# Tuning a nanobody against a MarR-type protein

The target is an HTH marR-type domain-containing protein from Bacillales.

Target sequence: MHTAEFARLLDLIVKDYQTHMEEELAPTLTTSQLTVLELLEQQGNLKPSDLIPFLSTTPAAVTMLLDRMERGELIRRDRDENDRRNVWVSITDKGQSEVRRGIEVRNAYLSGVLNRISSHNQQLLVFLLGKISGTK

Starting nanobody, numbered sequentially rather than by an antibody scheme: QVQLVESGGGLVQPGGSLRLSCAASGFTLYKYYNYWVRQAPGKGPEWLSHMEARNGITKYTDSVKGRFTISRDNAKNTLYLQMNSLKPDDTAVYYCVALMVGYGGRSYWGQGTQVTVSS

Predicted complex (target, then binder):
């Protein structure tokens, strides 16, 4: 049983990662904004309600986040011409540049961390994390 | 509900070919990162190949580059792995993985299909 050791190491790794990302993405991007941009690239245009499960937050918090992102020109919100109740969120050219930068920052950091262990153990680590974090 | 089902495994002689299929139901496969991972008996897992979400860009590990080809049929919601020039070292259980990145993201794993390369 290694629950306590796992909890301490997980907390340490997550805090270091989050701190690094916050520092390197600032001032033009936050980690929550990076999440939205990645989702838009992966899933295509989305409604604000589609983002709620992925951000684990409230509809009001999603609206505030999107307001900030639109002011920063990272996204655009457009009403459906045929149904004004539908609002579509899309990524802008500036948003695309920022998500690319964010992914590069993340990859550089994580590559540095993973290079502390062998390629074999990196593959094992990712496999085991997949098993405990995923659904079948 | 959500399911990934691998098929197409079996026994094949060295130098032979197999095509693995991974049929997805309950979600749209091209909206996820798609991976093939294998695990040989007594060995660690090996992440062989992936296809990026939407844009379809493919990557391969060195051990299979040139011999294996990942592809996807979006109309059938199915991922494929064409395996040519098979070697005994390719003997393993092969898994299909679909990954959605970001907070609240999910990974889906198939149950695997056995590939055995033996004379």

All structures here are computed, so every effect on binding is a prediction, not a measurement.

## Round 1: Ala53→Leu, Tyr103→Gly, Ser107→Leu

Q: In the binder's CDR2, Ala53 grazes target Gln42. In CDR3, Tyr103 rests on target Thr35, and Ser107 brushes target Gly130 and Ser133 through Thr135. What do these swaps do?

A: Predicted binding is sharply reduced. No reliable pose emerges, so contacts cannot explain the loss.

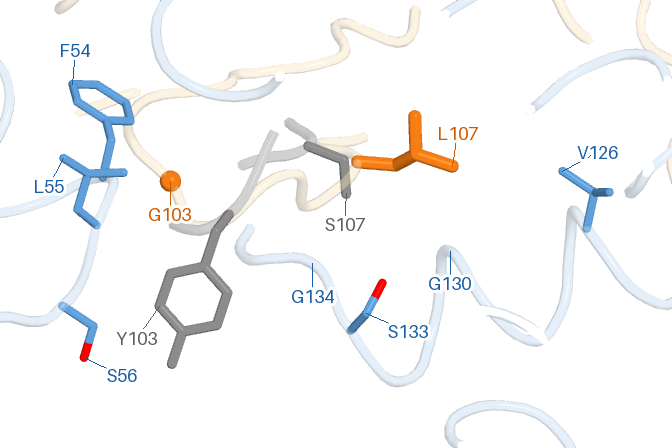
Ser107→Leu and Tyr103→Gly overlaid on the earlier pose near target Phe54 and Gly130, with old side chains gray, new ones orange and target residues blue. Dashes in these pictures mark polar contacts in a single prediction; the text follows the consensus of the predictions, so the two can differ.

## Round 2: Lys31→Arg, Gly102→Ala, Tyr103→Gly

Q: Lys31 in CDR1 lies against target Gln43 and hydrogen-bonds to it through its own backbone. Gly102 has no steady partner, and Tyr103 meets target Thr35. How does this combination fare?

A: Predicted binding is improved, and all three swaps stay. Arg31 adds hydrogen bonds to target Gln42 and the Gln43 backbone, while Ala102 settles against target Glu38 and Leu39. These gains may outweigh the lost tyrosine packing and binder Met100's lost contact with target Gln43.

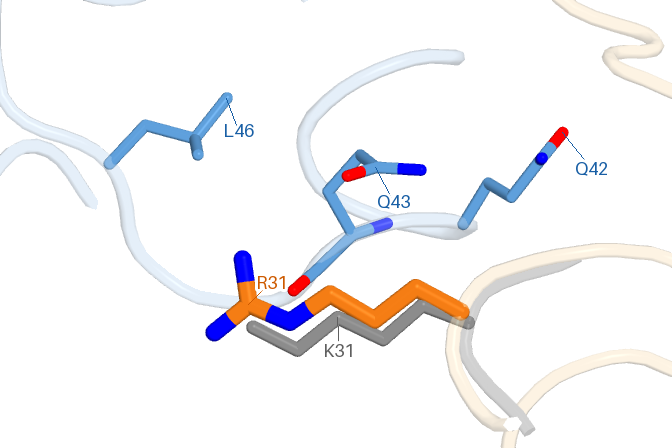
Lys31→Arg beside target Gln42, Gln43 and Leu46.

## Round 3: Gly104→Arg, Ser107→Asn

Q: In CDR3, Gly104 skims target Phe54, and Ser107 skims target Gly134 and Thr135. What happens with larger side chains?

A: The calculation favors the pair, which is kept. Arg104 forms a backbone-to-backbone hydrogen bond with target Phe54 and leans on Ser56. Asn107 only grazes target Ser133, and binder Gln39 leaves target Phe127. The new bond plausibly helps, though neither swap is tested alone.

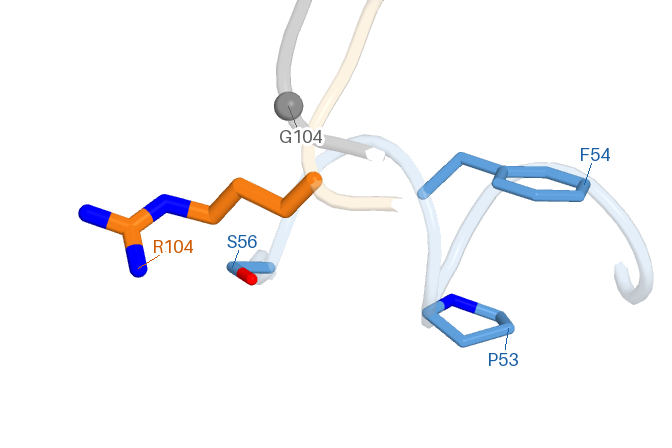
Gly104→Arg beside target Pro53, Phe54 and Ser56.

## Round 4: Arg54→Ser

Q: Arg54 in CDR2 hydrogen-bonds to the target's Glu41 backbone and lies along Gln42, Gln43 and Gly44. Can a small polar residue do the job?

A: The variant is expected to be a much weaker binder. Ser54 bonds to the target's Gln42 backbone but loses the packing, suggesting that a hydrogen bond cannot replace a longer side chain's surface.

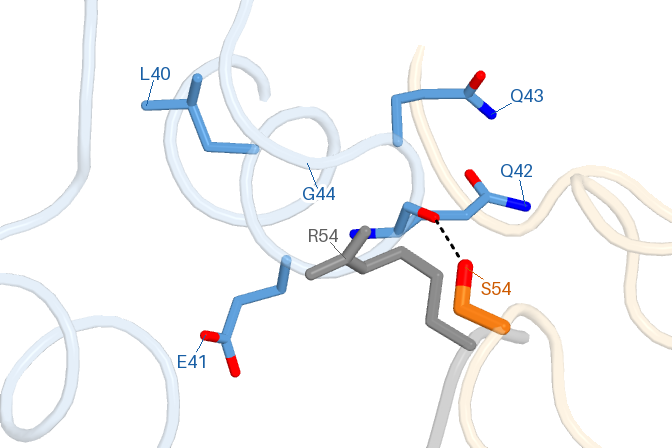
Arg54→Ser beside target Leu40 through Gly44.

## Round 5: Tyr33→Gln, Met100→Tyr

Q: Tyr33 in CDR1 sits against target Gln42, and Met100 in CDR3 against target Phe54. What if the first loses a ring and the second gains one?

A: The calculation strongly disfavors this and finds no dependable pose. Either swap could disrupt packing.

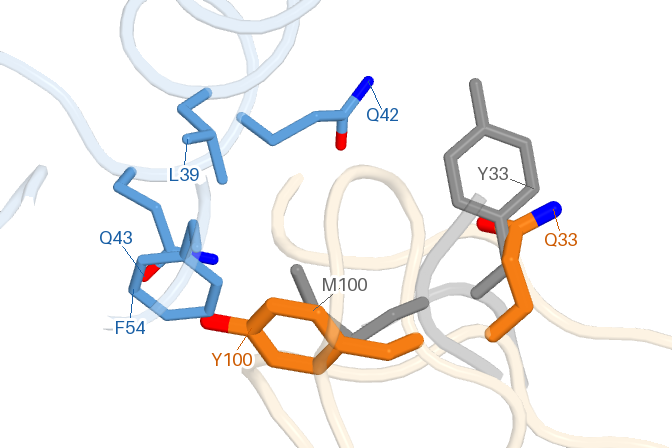
Met100→Tyr and Tyr33→Gln with target Leu39, Gln42, Gln43 and Phe54.

## Round 6: Val101→Leu, Arg106→Pro

Q: In CDR3, Val101's backbone hydrogen-bonds to target Gln42, and Arg106 touches target Thr135. How do leucine and proline compare?

A: This is expected to be a stronger binder and becomes the best design so far. Leu101 keeps the bond, while Pro106 has no steady target contact. The contacts do not explain the gain, though proline may stiffen the loop usefully.

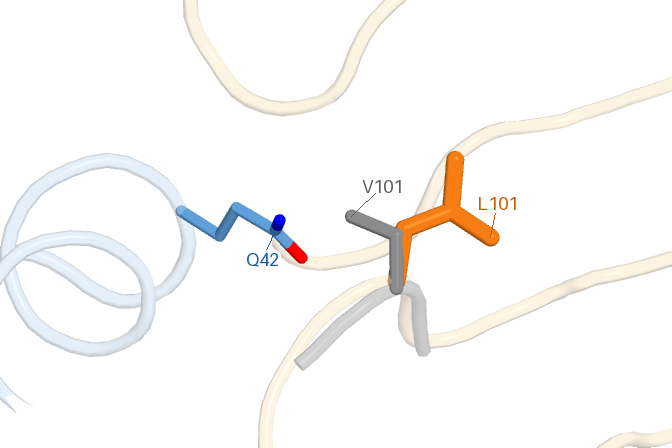
Val101→Leu beside target Gln42.

## Round 7: Tyr30→Phe, Tyr108→Lys

Q: Tyr30 in CDR1 has no lasting target contact, while Tyr108 in CDR3 rests on target Thr135. What follows from replacing both?

A: Predicted binding is greatly reduced. Without a trustworthy pose, the cause remains open.

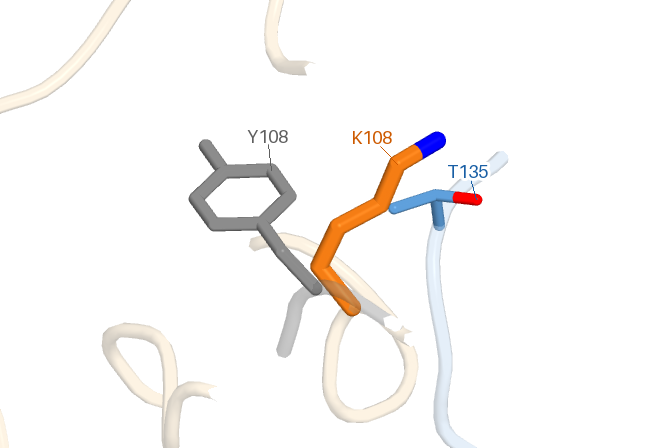
Tyr108→Lys overlaid on the earlier pose near target Thr135.

## Round 8: Gly105→Tyr, Asn107→Ser

Q: In CDR3, Gly105 brushes target Phe54, and Asn107 brushes target Ser133 through Thr135. What comes of adding a ring and restoring serine?

A: The pair is heavily disfavored by the calculation. Tyr105 packs against target Pro53 and Phe54, and Ser107 makes only faint contacts. Binder Gln39 regains target Phe127, but binder Trp109 loses target Gly130. The loop may need glycine's flexibility more than extra packing.

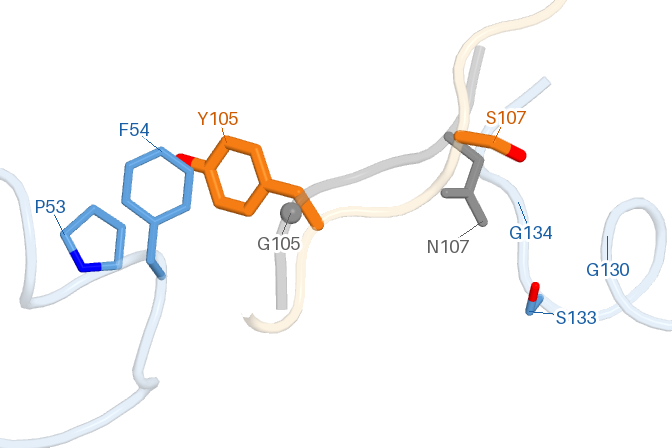
Asn107→Ser and Gly105→Tyr with target Pro53, Phe54, Gly130 and Ser133.

## Round 9: Arg54→Ile, Leu101→Ile

Q: Arg54 spans target Glu41 through Gly44, and Leu101's backbone bonds to target Gln42. Does isoleucine suit these positions?

A: Predicted binding is reduced. Ile54 touches only target Gln43, and Ile101 loses the bond. Binder Arg31 also loses contacts with target Gln43, and binder Arg104 its bond to target Ser56. Branching near the backbone may shift the loops.

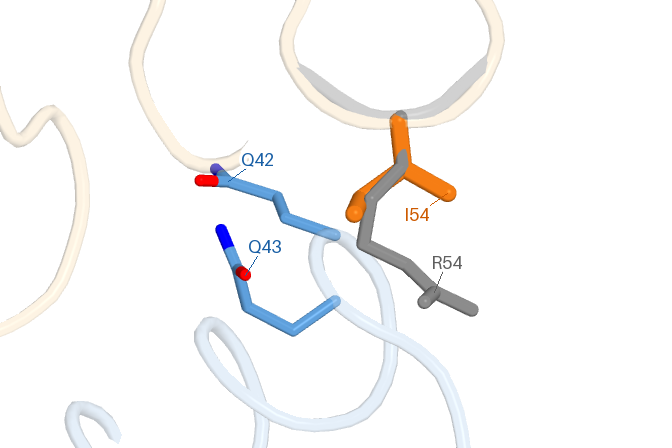
Arg54→Ile near target Gln42 and Gln43, with the old binder overlaid on the new pose.

## Round 10: Arg54→Leu, Arg104→Trp

Q: Arg54 lies along target Glu41 through Gly44, while Arg104 hydrogen-bonds to target Phe54 and Ser56. What if both become hydrophobic?

A: Predicted binding is essentially unchanged, and the arginines stay. Leu54 packs against target Gln42 and Gln43. Trp104 keeps the backbone bond and covers target Phe54 through Ser56, and binder Ala102 gains a bond to target Gln42. These contacts may offset the lost bonds to target Glu41 and Ser56.

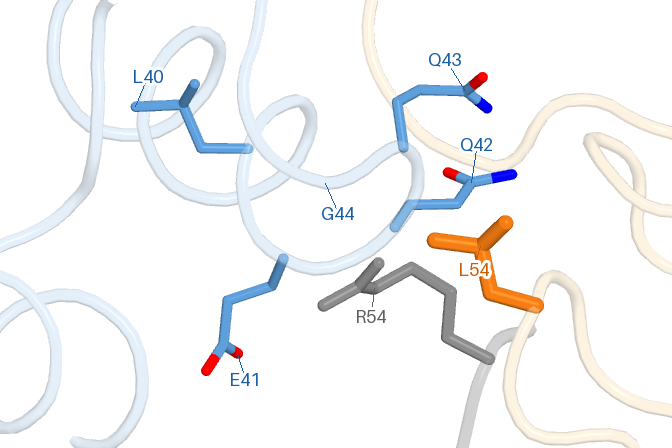
Arg54→Leu beside target Leu40 through Gly44.

## Round 11: Leu99→Phe

Q: Leu99 in CDR3 makes no steady contact with the target. Does an aromatic ring here matter?

A: Predicted binding is improved, and the swap is carried forward. Phe99 just reaches target Gly130, and binder Arg104 now packs against target Phe54. With so little direct contact, the ring probably works by supporting the loop.

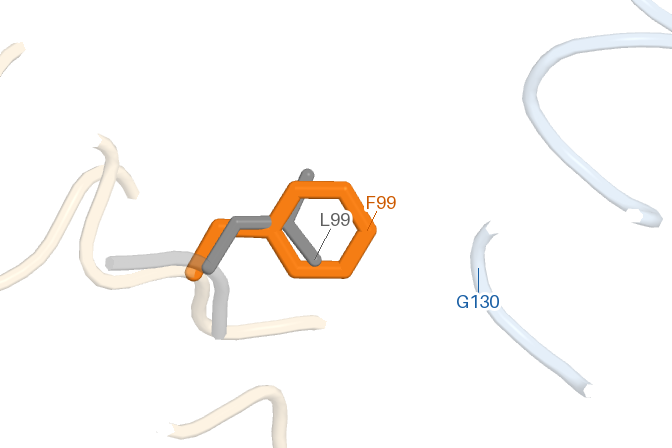
Leu99→Phe near target Gly130.

## Round 12: Tyr33→His, Phe99→Leu, Gly103→Phe

Q: Tyr33 leans on target Gln42, Phe99 grazes target Gly130, and Gly103 grazes target Thr35 and Phe54. How does rearranging the rings turn out?

A: A far weaker binder is expected, with no reliable pose. Undoing the previous gain probably contributes, but the swaps cannot be separated.

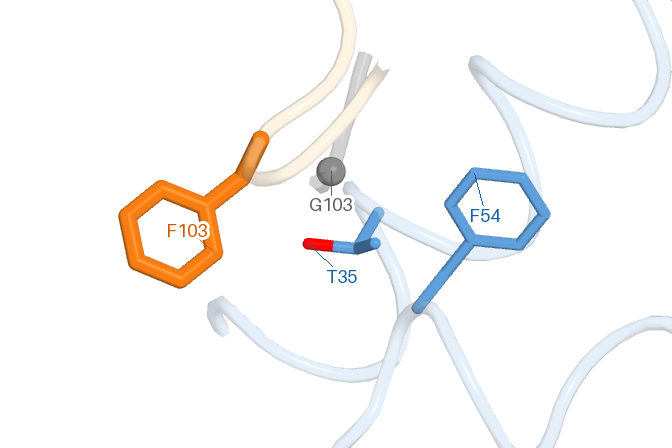
Gly103→Phe with target Thr35 and Phe54.

## Round 13: Tyr33→His, Ala53→Val, Arg104→Ser

Q: Tyr33 and Ala53 both rest on target Gln42, while Arg104 engages target Phe54 and Ser56. What does changing all three do?

A: The calculation disfavors the set. Val53 still touches target Gln42, Ser104 bonds to target Phe54 and Ser56, and binder Tyr108 picks up target Thr135. His33, however, loses target Gln42, and Ser104 no longer packs against Ser56. Either loss could matter.

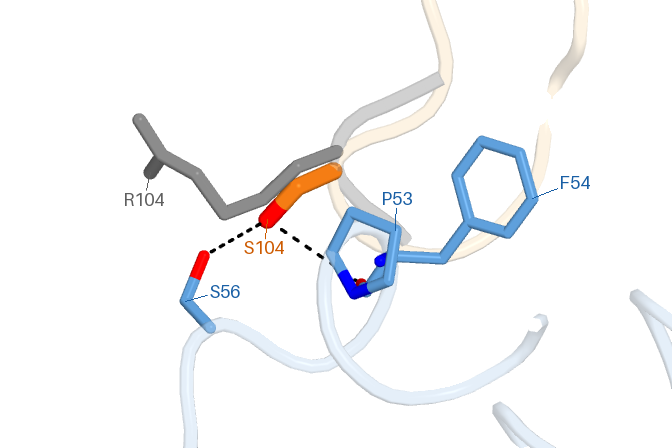
Arg104→Ser beside target Pro53, Phe54 and Ser56.

## Round 14: Ile57→Asn

Q: Ile57 in CDR2 has no regular target partner. Does a polar replacement matter?

A: Predicted binding is about the same, and the swap is not kept. Asn57 also makes no steady contact, which likely explains the tolerance.

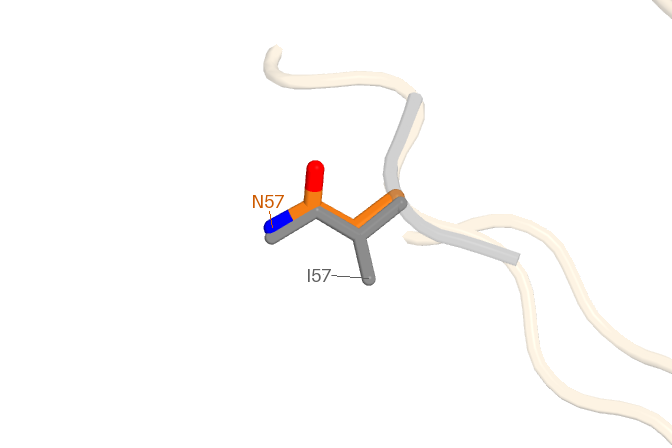
Ile57→Asn, with no target residue close enough to draw.

## Round 15: Arg31→Asn, Arg54→Ala

Q: Arg31 bonds to and lies against target Gln43, while Arg54 bonds to target Glu41 and touches Gln42. What happens when both are shortened?

A: Predicted binding is much reduced, and no convincing pose appears. This fits the cost of shortening residue 54 in round 4, although Asn31 may contribute.

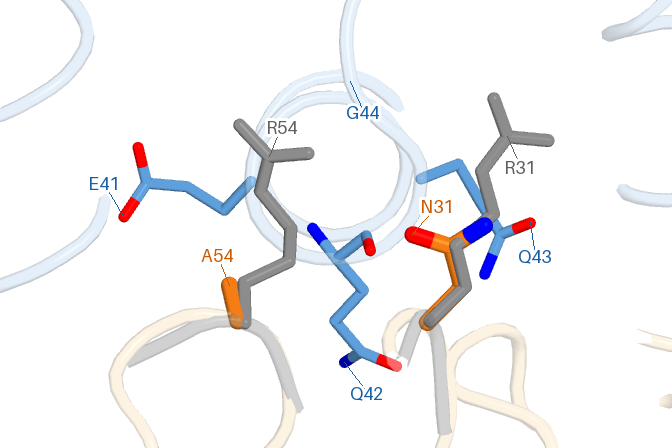
Arg54→Ala and Arg31→Asn overlaid on the earlier pose near target Glu41 through Gly44.

## What the predictions favor

The best design comes from round 11 and is expected to be a much stronger binder than the start. It carries Lys31→Arg, Leu99→Phe, Val101→Leu, Gly102→Ala, Tyr103→Gly, Gly104→Arg, Arg106→Pro and Ser107→Asn.

Final sequence: QVQLVESGGGLVQPGGSLRLSCAASGFTLYRYYNYWVRQAPGKGPEWLSHMEARNGITKYTDSVKGRFTISRDNAKNTLYLQMNSLKPDDTAVYYCVAFMLAGRGPNYWGQGTQVTVSS

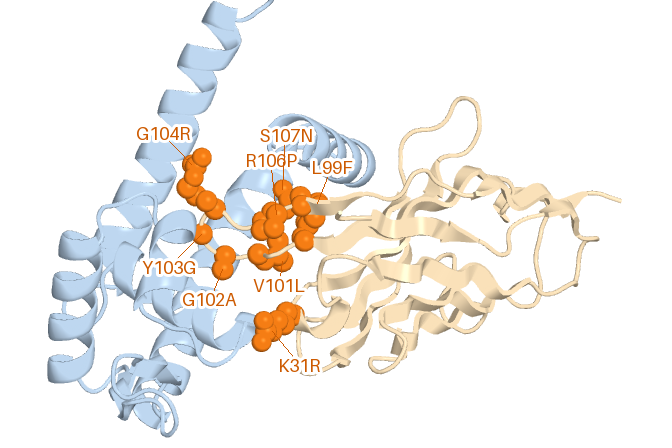
The final complex, with the target pale blue, the binder pale orange and changed side chains as orange spheres.

Around target Glu41 through Gln43, the predictions favor packing combined with hydrogen bonds, supplied by binder Arg31, Tyr33, Arg54 and the Leu101 backbone. Position 54 seems to need bulk more than charge, since leucine is tolerated alongside Trp104.

In CDR3, they favor small Ala102 against target Glu38 and Leu39, hydrophobic Met100 on target Phe54, a large residue at 104 whose backbone pairs with that phenylalanine, and aromatic Phe99. The binder's hydrophobic framework residues Val37, Pro45, Trp47 and Trp109, never swapped, surround target Phe127.

The clearest thing to avoid is serine at binder position 54. Replacing Tyr33 or putting rings at Gly103 or Gly105 in the later designs is also disfavored, though only tested alongside other swaps.